# Substitutions at the interface between a nanobody and acyl carrier protein

The nanobody covered a largely helical surface of bacterial acyl carrier protein, where acidic side chains lay among hydrophobic ones beside a short loop. All structures and effects reported here came from computation and remain predictions, untested by experiment.

Target sequence: MSVDTKVKDILLEILDIKEEDIVPTATFIDDLGATSIDLVEIFTAFENTFNVRIDSQAGGKVKTVQDAIDLVQAALTQKGAAS

Starting nanobody sequence: QVQLQESGGGLVQAGGSLRLSCAASGTSRGRRTYGWYRQAPGKEREFVAAIDFIYKTEYADSVKGRFTISRDNAKNTVYLQMNSLKPEDTAVYYCAVIVRPRGSYEESTYWGQGTQVTVSS

Here is the predicted structure of the unmutated complex.
Amino acid sequence: MSVDTKVKDILLEILDIKEEDIVPTATFIDDLGATSIDLVEIFTAFENTFNVRIDSQAGGKVKTVQDAIDLVQAALTQKGAAS
Amino acid sequence: QVQLQESGGGLVQAGGSLRLSCAASGTSRGRRTYGWYRQAPGKEREFVAAIDFIYKTEYADSVKGRFTISRDNAKNTVYLQMNSLKPEDTAVYYCAVIVRPRGSYEESTYWGQGTQVTVSS
Repeated sequence: MSVDTKVKDILLEILDIKEEDIVPTATFIDDLGATSIDLVEIFTAFENTFNVRIDSQAGGKVKTVQDAIDLVQAALTQKGAAS
Repeated sequence: QVQLQESGGGLVQAGGSLRLSCAASGTSRGRRTYGWYRQAPGKEREFVAAIDFIYKTEYADSVKGRFTISRDNAKNTVYLQMNSLKPEDTAVYYCAVIVRPRGSYEESTYWGQGTQVTVSS
């Protein structure tokens, strides 16, 4: 299962949205209606699902769905490089 | 109507592995916690493992390090990977889901019919 698919599944579980709402440019706060608490839960779910650590500063820069996917990809790349 | 169907049970030698699946149907979207429980003959049903809506996992001490719970939300399916099986793992394994519908504080719990796991020595 791809990173994109797993991210989408997590968003659908935590946010009150439809699958069609999840497009790369959608913003969490304005477009998807996420609260600050929702974002904390989303990032926690990313950490648990992908077995990565997400720095709070990096998480704070996430605005869109694509930003979240990029953050997870970057965290996975760092995990693989930190042998 | 929420329905849970377990599969993947069977007979396996001690030290072997099995993967249980539980397919859920009829659930609405909402925050869900999936769990596995087991009941051996003459014993009460006991907790085995759970995974909640933020993918946080919990395991009974007797299975930690040997069993792994996971979920696939797109397929509405939860899995239990059981490694290093022992005769004392012999039981009927039940899937459960706790659902909290959006906009509600009330939770509903649904149970599957169970799948038999038998570990021979």

Residues were numbered sequentially along each chain, not by an antibody scheme. At the outset, the binder's CDR1 met target E13, I14, D38 and E41, its CDR2 lay across the helical face from target I10 to N48, and its CDR3 reached target D16. Its framework also touched target D9 and E13. Each variant was made from, and compared with, the best design up to that point, termed the parent sequence.

## 1. K56N

The K56N variant was predicted to bind more weakly than the parent sequence. K56, in CDR2, had only grazed target N48, yet the shorter, neutral asparagine left the binder without a reliable placement. So marginal a contact did not explain the loss.

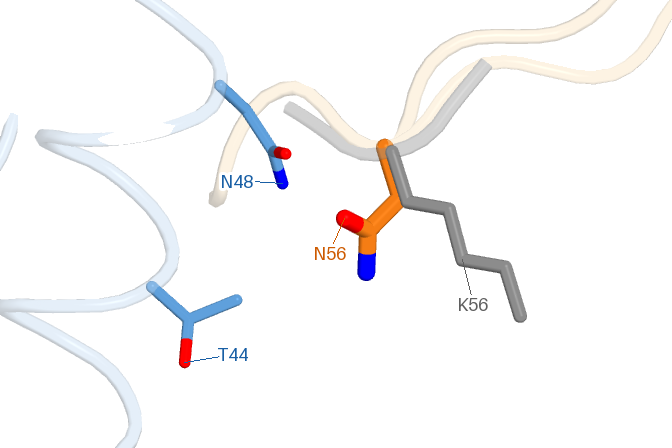
K56N laid onto the parent pose near target T44 and N48, with the old side chain gray, the new one orange and target residues blue. These views use one predicted model apiece and draw its polar contacts as dashes; some don't hold up in repeat predictions, and the text doesn't count them.

## 2. R102F

Predicted affinity rose sharply with R102F. Arginine at this CDR3 position had rested against target D16 alone, whereas phenylalanine lay along target E13, I14, L15 and D16. A flat, nonpolar ring apparently suited this junction of helix and loop better than a flexible cation, despite the nearby acids. The variant became the parent sequence.

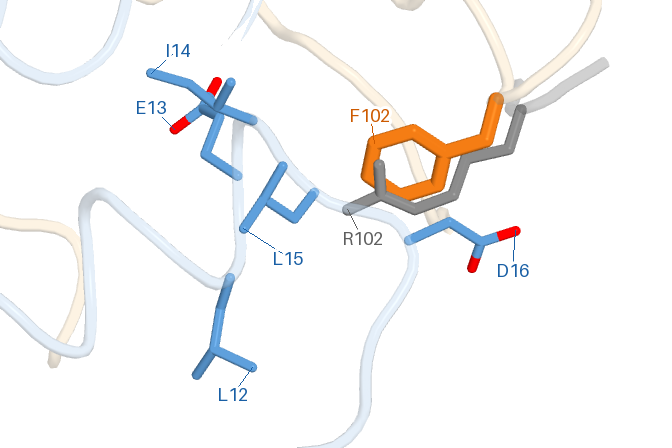
R102F beside target residues L12 to D16.

## 3. I54A

Here I54A lowered predicted binding. Alanine at this CDR2 position retained the backbone hydrogen bond to target N48 and the packing against T44 and A45, but no longer reached E41. Binder R31 also lost its hydrogen bond to the backbone of target I14. The larger isoleucine probably covered the helix more completely.

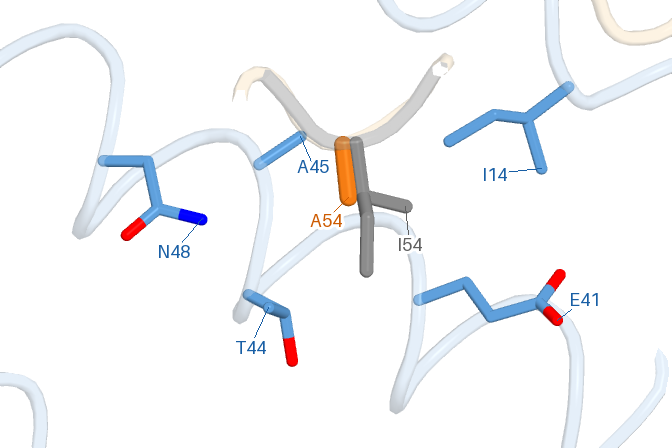
I54A with target I14, E41, T44, A45 and N48.

## 4. I54Y

In the I54Y variant, modelled recognition of the target was far poorer than in the parent sequence. Isoleucine had fitted against target E41, T44 and A45, but tyrosine gave no dependable complex. Its ring may have been too large for a position held close to the helix by a backbone hydrogen bond.

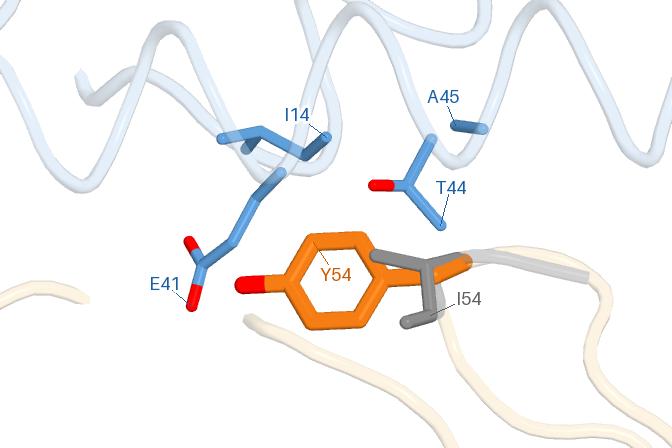
I54Y laid onto the parent pose, with target I14, E41, T44 and A45.

## 5. R29T+R31E+F53P

Computed binding of R29T+R31E+F53P was far weaker than that of the parent sequence. Binder R29 had formed a salt bridge with target D16, binder R31 had paired with target D38 and E41, and binder F53 had covered target E13, I14 and E41. No convincing pose remained. Placing an acid opposite acids and replacing an aromatic ring with proline were both plausible causes, although the effects could not be separated.

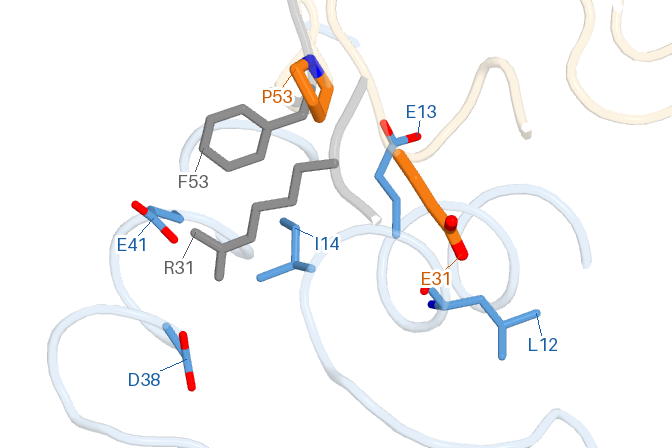
R31E and F53P laid onto the parent pose near target E13, I14, D38 and E41.

## 6. R31K

Expected affinity went up with R31K. Arginine at this CDR1 position had bridged target D38 and E41 and hydrogen-bonded to the backbone of I14, while lysine kept the E41 salt bridge and packed against I14. Elsewhere, binder F53 lost contact with target I14, and binder N73 lost a hydrogen bond to target E13. Lysine's aliphatic stem may have fitted better, but these contacts did not clearly account for the gain. R31K was carried forward.

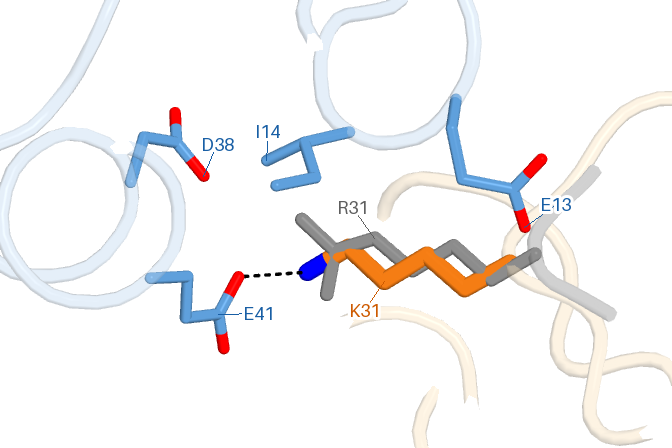
R31K among target E13, I14, D38 and E41.

## 7. I54T

The I54T substitution greatly reduced predicted binding. Isoleucine had lain against target E41 and A45, and with threonine the binder could not be placed reliably. Threonine shares isoleucine's branching but is smaller and polar. Since the still smaller alanine had cost less in an earlier parent, the hydroxyl was a likelier cause than size alone.

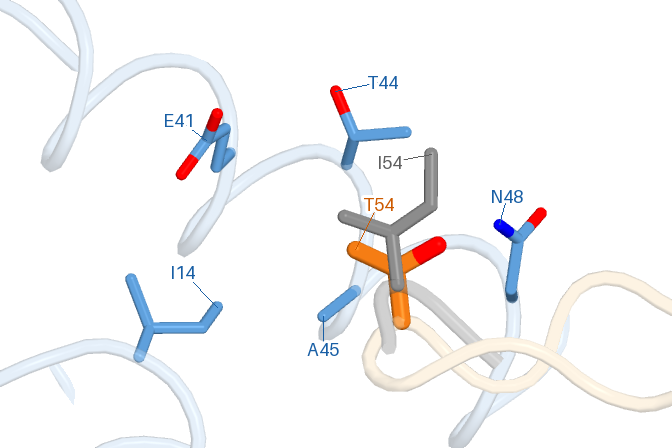
I54T laid onto the parent pose, with target E41, T44, A45 and N48.

## 8. K31R+K56R+F102L

In K31R+K56R+F102L, predicted recognition was much poorer than in the parent sequence. No trustworthy arrangement replaced the contacts of binder K31 with target I14 and E41, binder K56 with target N48, and binder F102 with target E13 to D16. The variant reversed a favorable substitution and removed the CDR3 ring, either of which could have contributed.

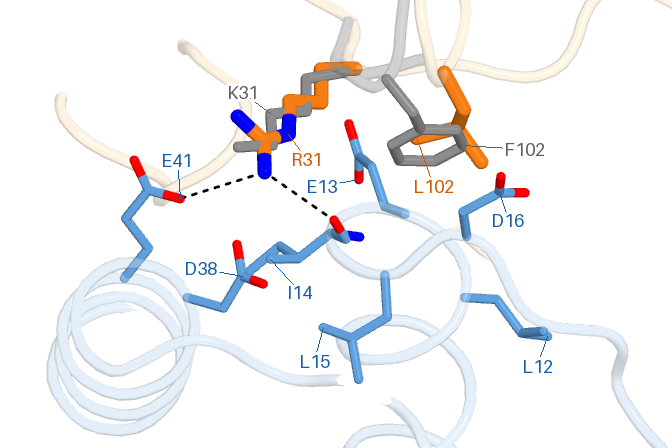
F102L and K31R with target L12 to D16, D38 and E41.

## 9. K56S

The K56S variant was expected to bind far more weakly than the parent sequence. Lysine had made only glancing contact with target N48, but serine, like asparagine, left the pose uncertain. Positive charge might have helped near this acidic target, although the direct contacts offered no explanation.

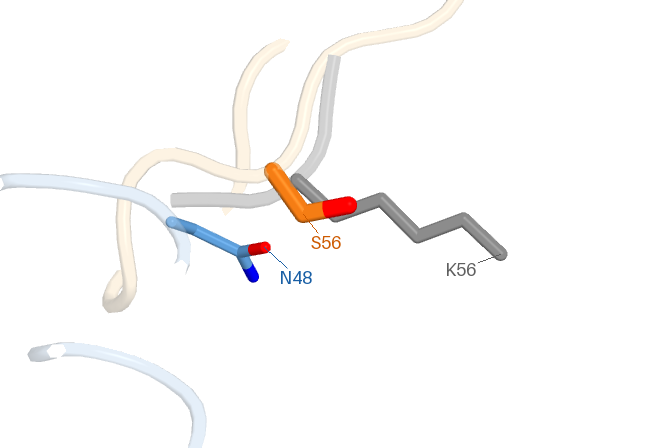
K56S laid onto the parent pose beside target N48.

## 10. F102V

Computed affinity fell steeply with F102V. Phenylalanine had spanned target E13 to D16, whereas valine yielded no well-defined complex. Hydrophobicity alone seemed insufficient, perhaps because a short, branched side chain could not reproduce the ring's reach and flat face.

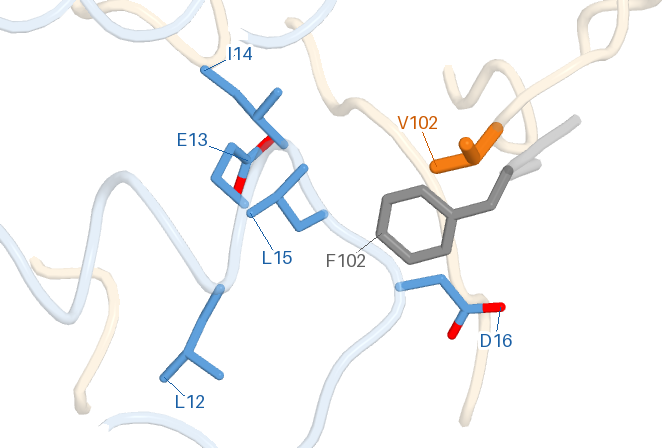
F102V laid onto the parent pose along target L12 to D16.

## 11. R29N

Here R29N lowered modelled binding. Arginine had extended from CDR1 to the target loop, forming a salt bridge with D16 and a hydrogen bond to the backbone of I17. Asparagine made no lasting contact, presumably because it lacked the length and charge to engage that loop.

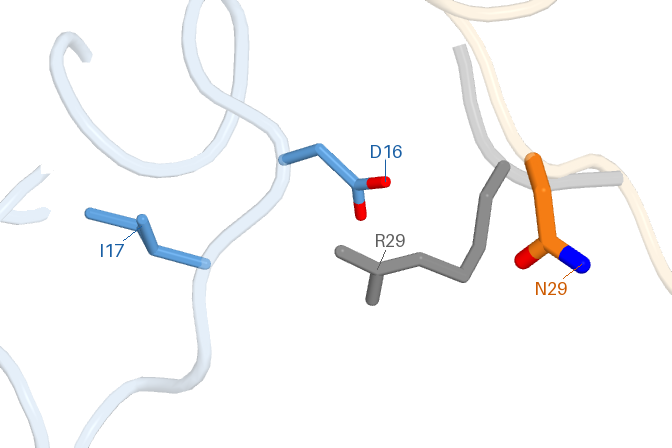
R29N near target D16 and I17.

## 12. G30E+I54V+Y55F

Recognition by G30E+I54V+Y55F was predicted to be far poorer than by the parent sequence. The binder shifted, and its V54 merely brushed target I14, where isoleucine had engaged target E41, A45 and N48. Binder G30 had skimmed target E13 and binder Y55 had rested on target I10, but neither replacement held a contact. The salt bridge from binder R29 to target D16 and the packing of binder N73 on target D9 also disappeared. No single substitution could be blamed for the displacement.

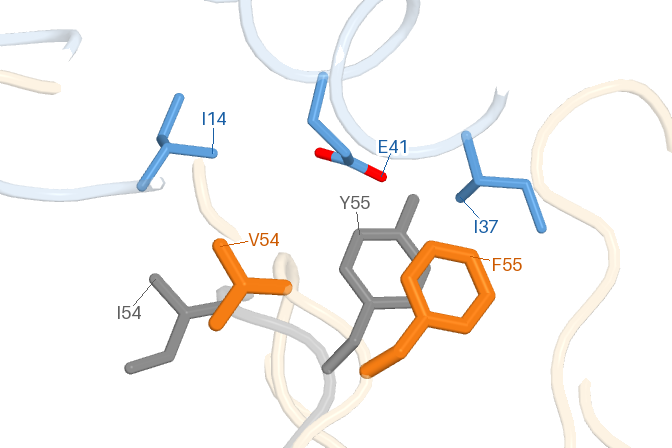
I54V and Y55F near target I14, I37 and E41, with the old binder laid onto the new pose.

## 13. K31R+E58D+F102R

Modelled binding of K31R+E58D+F102R was much weaker than that of the parent sequence. The variant had no secure pose, having given up the lysine against target I14 and E41 and the ring along target E13 to D16. Binder E58 had made no persistent contact, so undoing both earlier gains was the simplest explanation, though E58D could not be excluded.

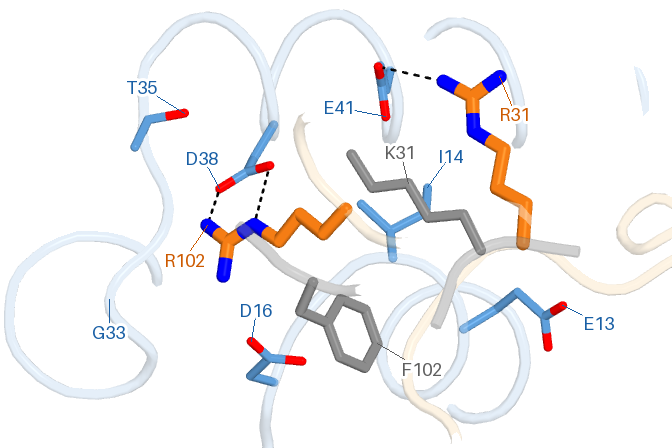
F102R and K31R with target E13, I14, D16, D38 and E41.

## 14. K31R+R32P+F102I

Predicted affinity dropped sharply with K31R+R32P+F102I, and the binding geometry became uncertain. Besides again replacing binder K31 and F102, the variant altered R32, whose backbone had hydrogen-bonded to target E13. Proline lacks an amide hydrogen and restricts the backbone, so it may have disrupted that bond, but its share of the loss was unknown.

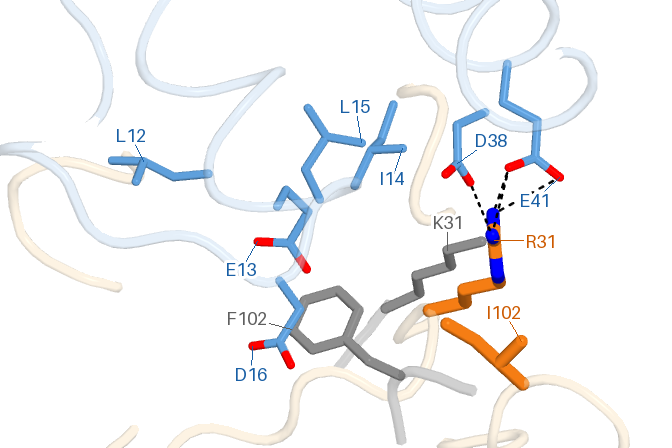
K31R and F102I with target L12 to D16, D38 and E41.

## 15. Y55T

The Y55T substitution severely lowered expected binding. Tyrosine at this CDR2 position had leaned on target I10, while threonine produced no credible complex. The short, polar side chain was probably unable to cover that hydrophobic part of the helix.

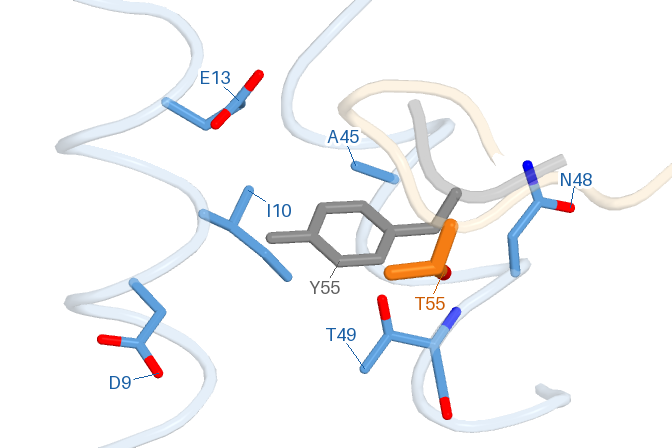
Y55T laid onto the parent pose near target D9, I10, E13 and T49.

## 16. R32Y+Y55W+I98S

In R32Y+Y55W+I98S, predicted recognition improved over the parent sequence. Where binder Y55 had packed only against target I10, tryptophan covered D9, I10 and E13. Binder Y32 preserved the backbone hydrogen bond to target E13, and position 98 made no regular contact before or after. Binder R29 exchanged its salt bridge with target D16 for hydrogen bonds to the backbone of target L12 and L15, and binder N73 regained its bond to target E13. The broader ring was a plausible contributor, but it was never tested alone. All three substitutions were carried forward.

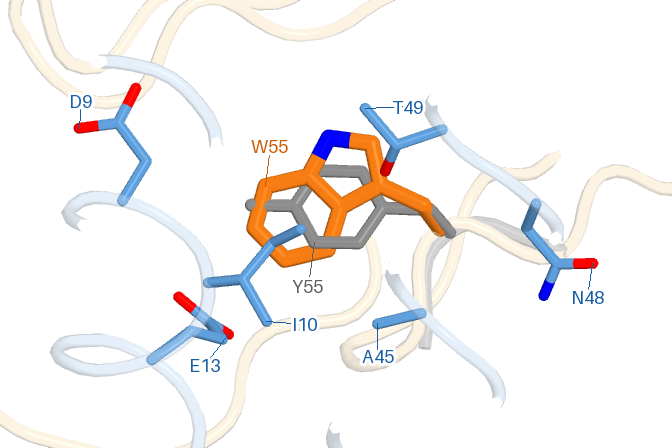
Y55W with target D9, I10, E13, A45, N48 and T49.

## 17. F102M

The F102M variant was computed to bind far more weakly than the new parent sequence. Phenylalanine had covered target I14, L15 and D16, and methionine retained L15 and D16 but lost I14. This suggested that a flexible nonpolar chain was a poor substitute for a rigid ring spanning helix and loop.

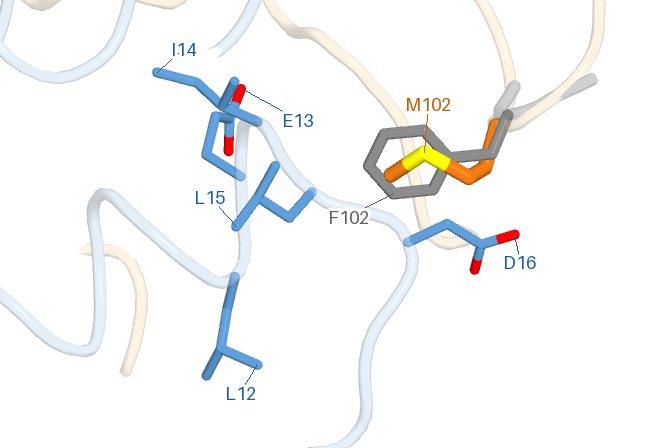
F102M beside target L12 to D16.

## 18. F53L+I54W+F102W

Expected affinity was far lower with F53L+I54W+F102W. Binder F53 and I54 had together covered target E13, E41, T44 and A45, and binder F102 had lain along target I14 to D16. The variant could not be positioned with confidence. Crowding at position 54 would have been consistent with I54Y, but any of the substitutions might have contributed.

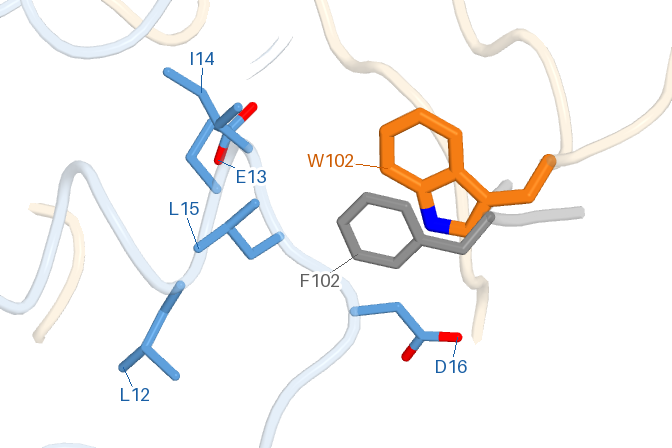
F102W laid onto the parent pose along target L12 to D16.

## 19. F53W

Here F53W greatly weakened predicted binding. Phenylalanine in CDR2 had sat against target E13 and E41, and tryptophan gave no reliable pose. The space between these residues may have accommodated a phenyl ring but not the larger indole.

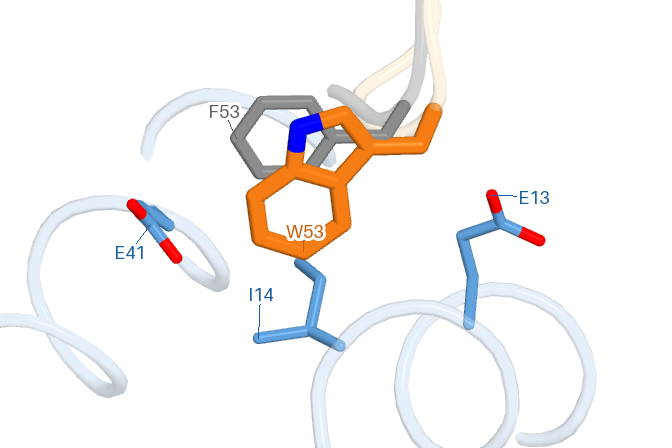
F53W laid onto the parent pose, with target E13, I14 and E41.

## The resulting design and the preferences of the target

The best design was variant 16, which carried R31K+R32Y+Y55W+I98S+R102F relative to the start. Its interface was modelled with confidence, and its predicted binding was far stronger than that of the starting nanobody.

Final sequence: QVQLQESGGGLVQAGGSLRLSCAASGTSRGKYTYGWYRQAPGKEREFVAAIDFIWKTEYADSVKGRFTISRDNAKNTVYLQMNSLKPEDTAVYYCAVSVRPFGSYEESTYWGQGTQVTVSS

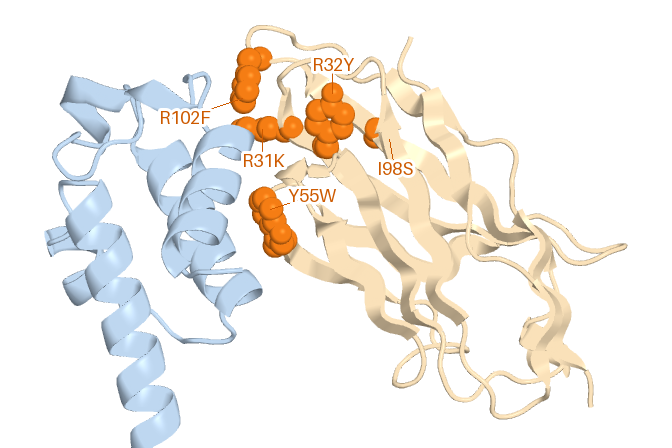
The whole final complex, with the target pale blue, the binder pale orange and side chains that differ from the start shown as orange spheres.

Although the target surface was acidic, the predictions favored well-fitted nonpolar side chains at several binder positions: phenylalanine at 102 over target I14 to D16, phenylalanine at 53 against target E13 and E41, and isoleucine at 54 on target E41, T44 and A45. They also favored a large aromatic residue at 55 over target I10, with tryptophan supported only in combination.

Around this packing, the preferred binder residues were arginine at 29, reaching the backbone in and beside the target loop, lysine at 31, paired with target E41, and lysine at 56, whose role remained unexplained. The binder backbone at 32 and 54 hydrogen-bonded to target E13 and N48 respectively, and framework R71 and N73 also engaged target E13.

The predictions argued against short, neutral residues at binder positions 29 and 56, a larger ring at 53, smaller, polar or aromatic residues at 54, a small polar residue at 55, and nonaromatic residues at 102. Positive charge was thus favored only at particular sites, and hydrophobic bulk only where its shape matched the target.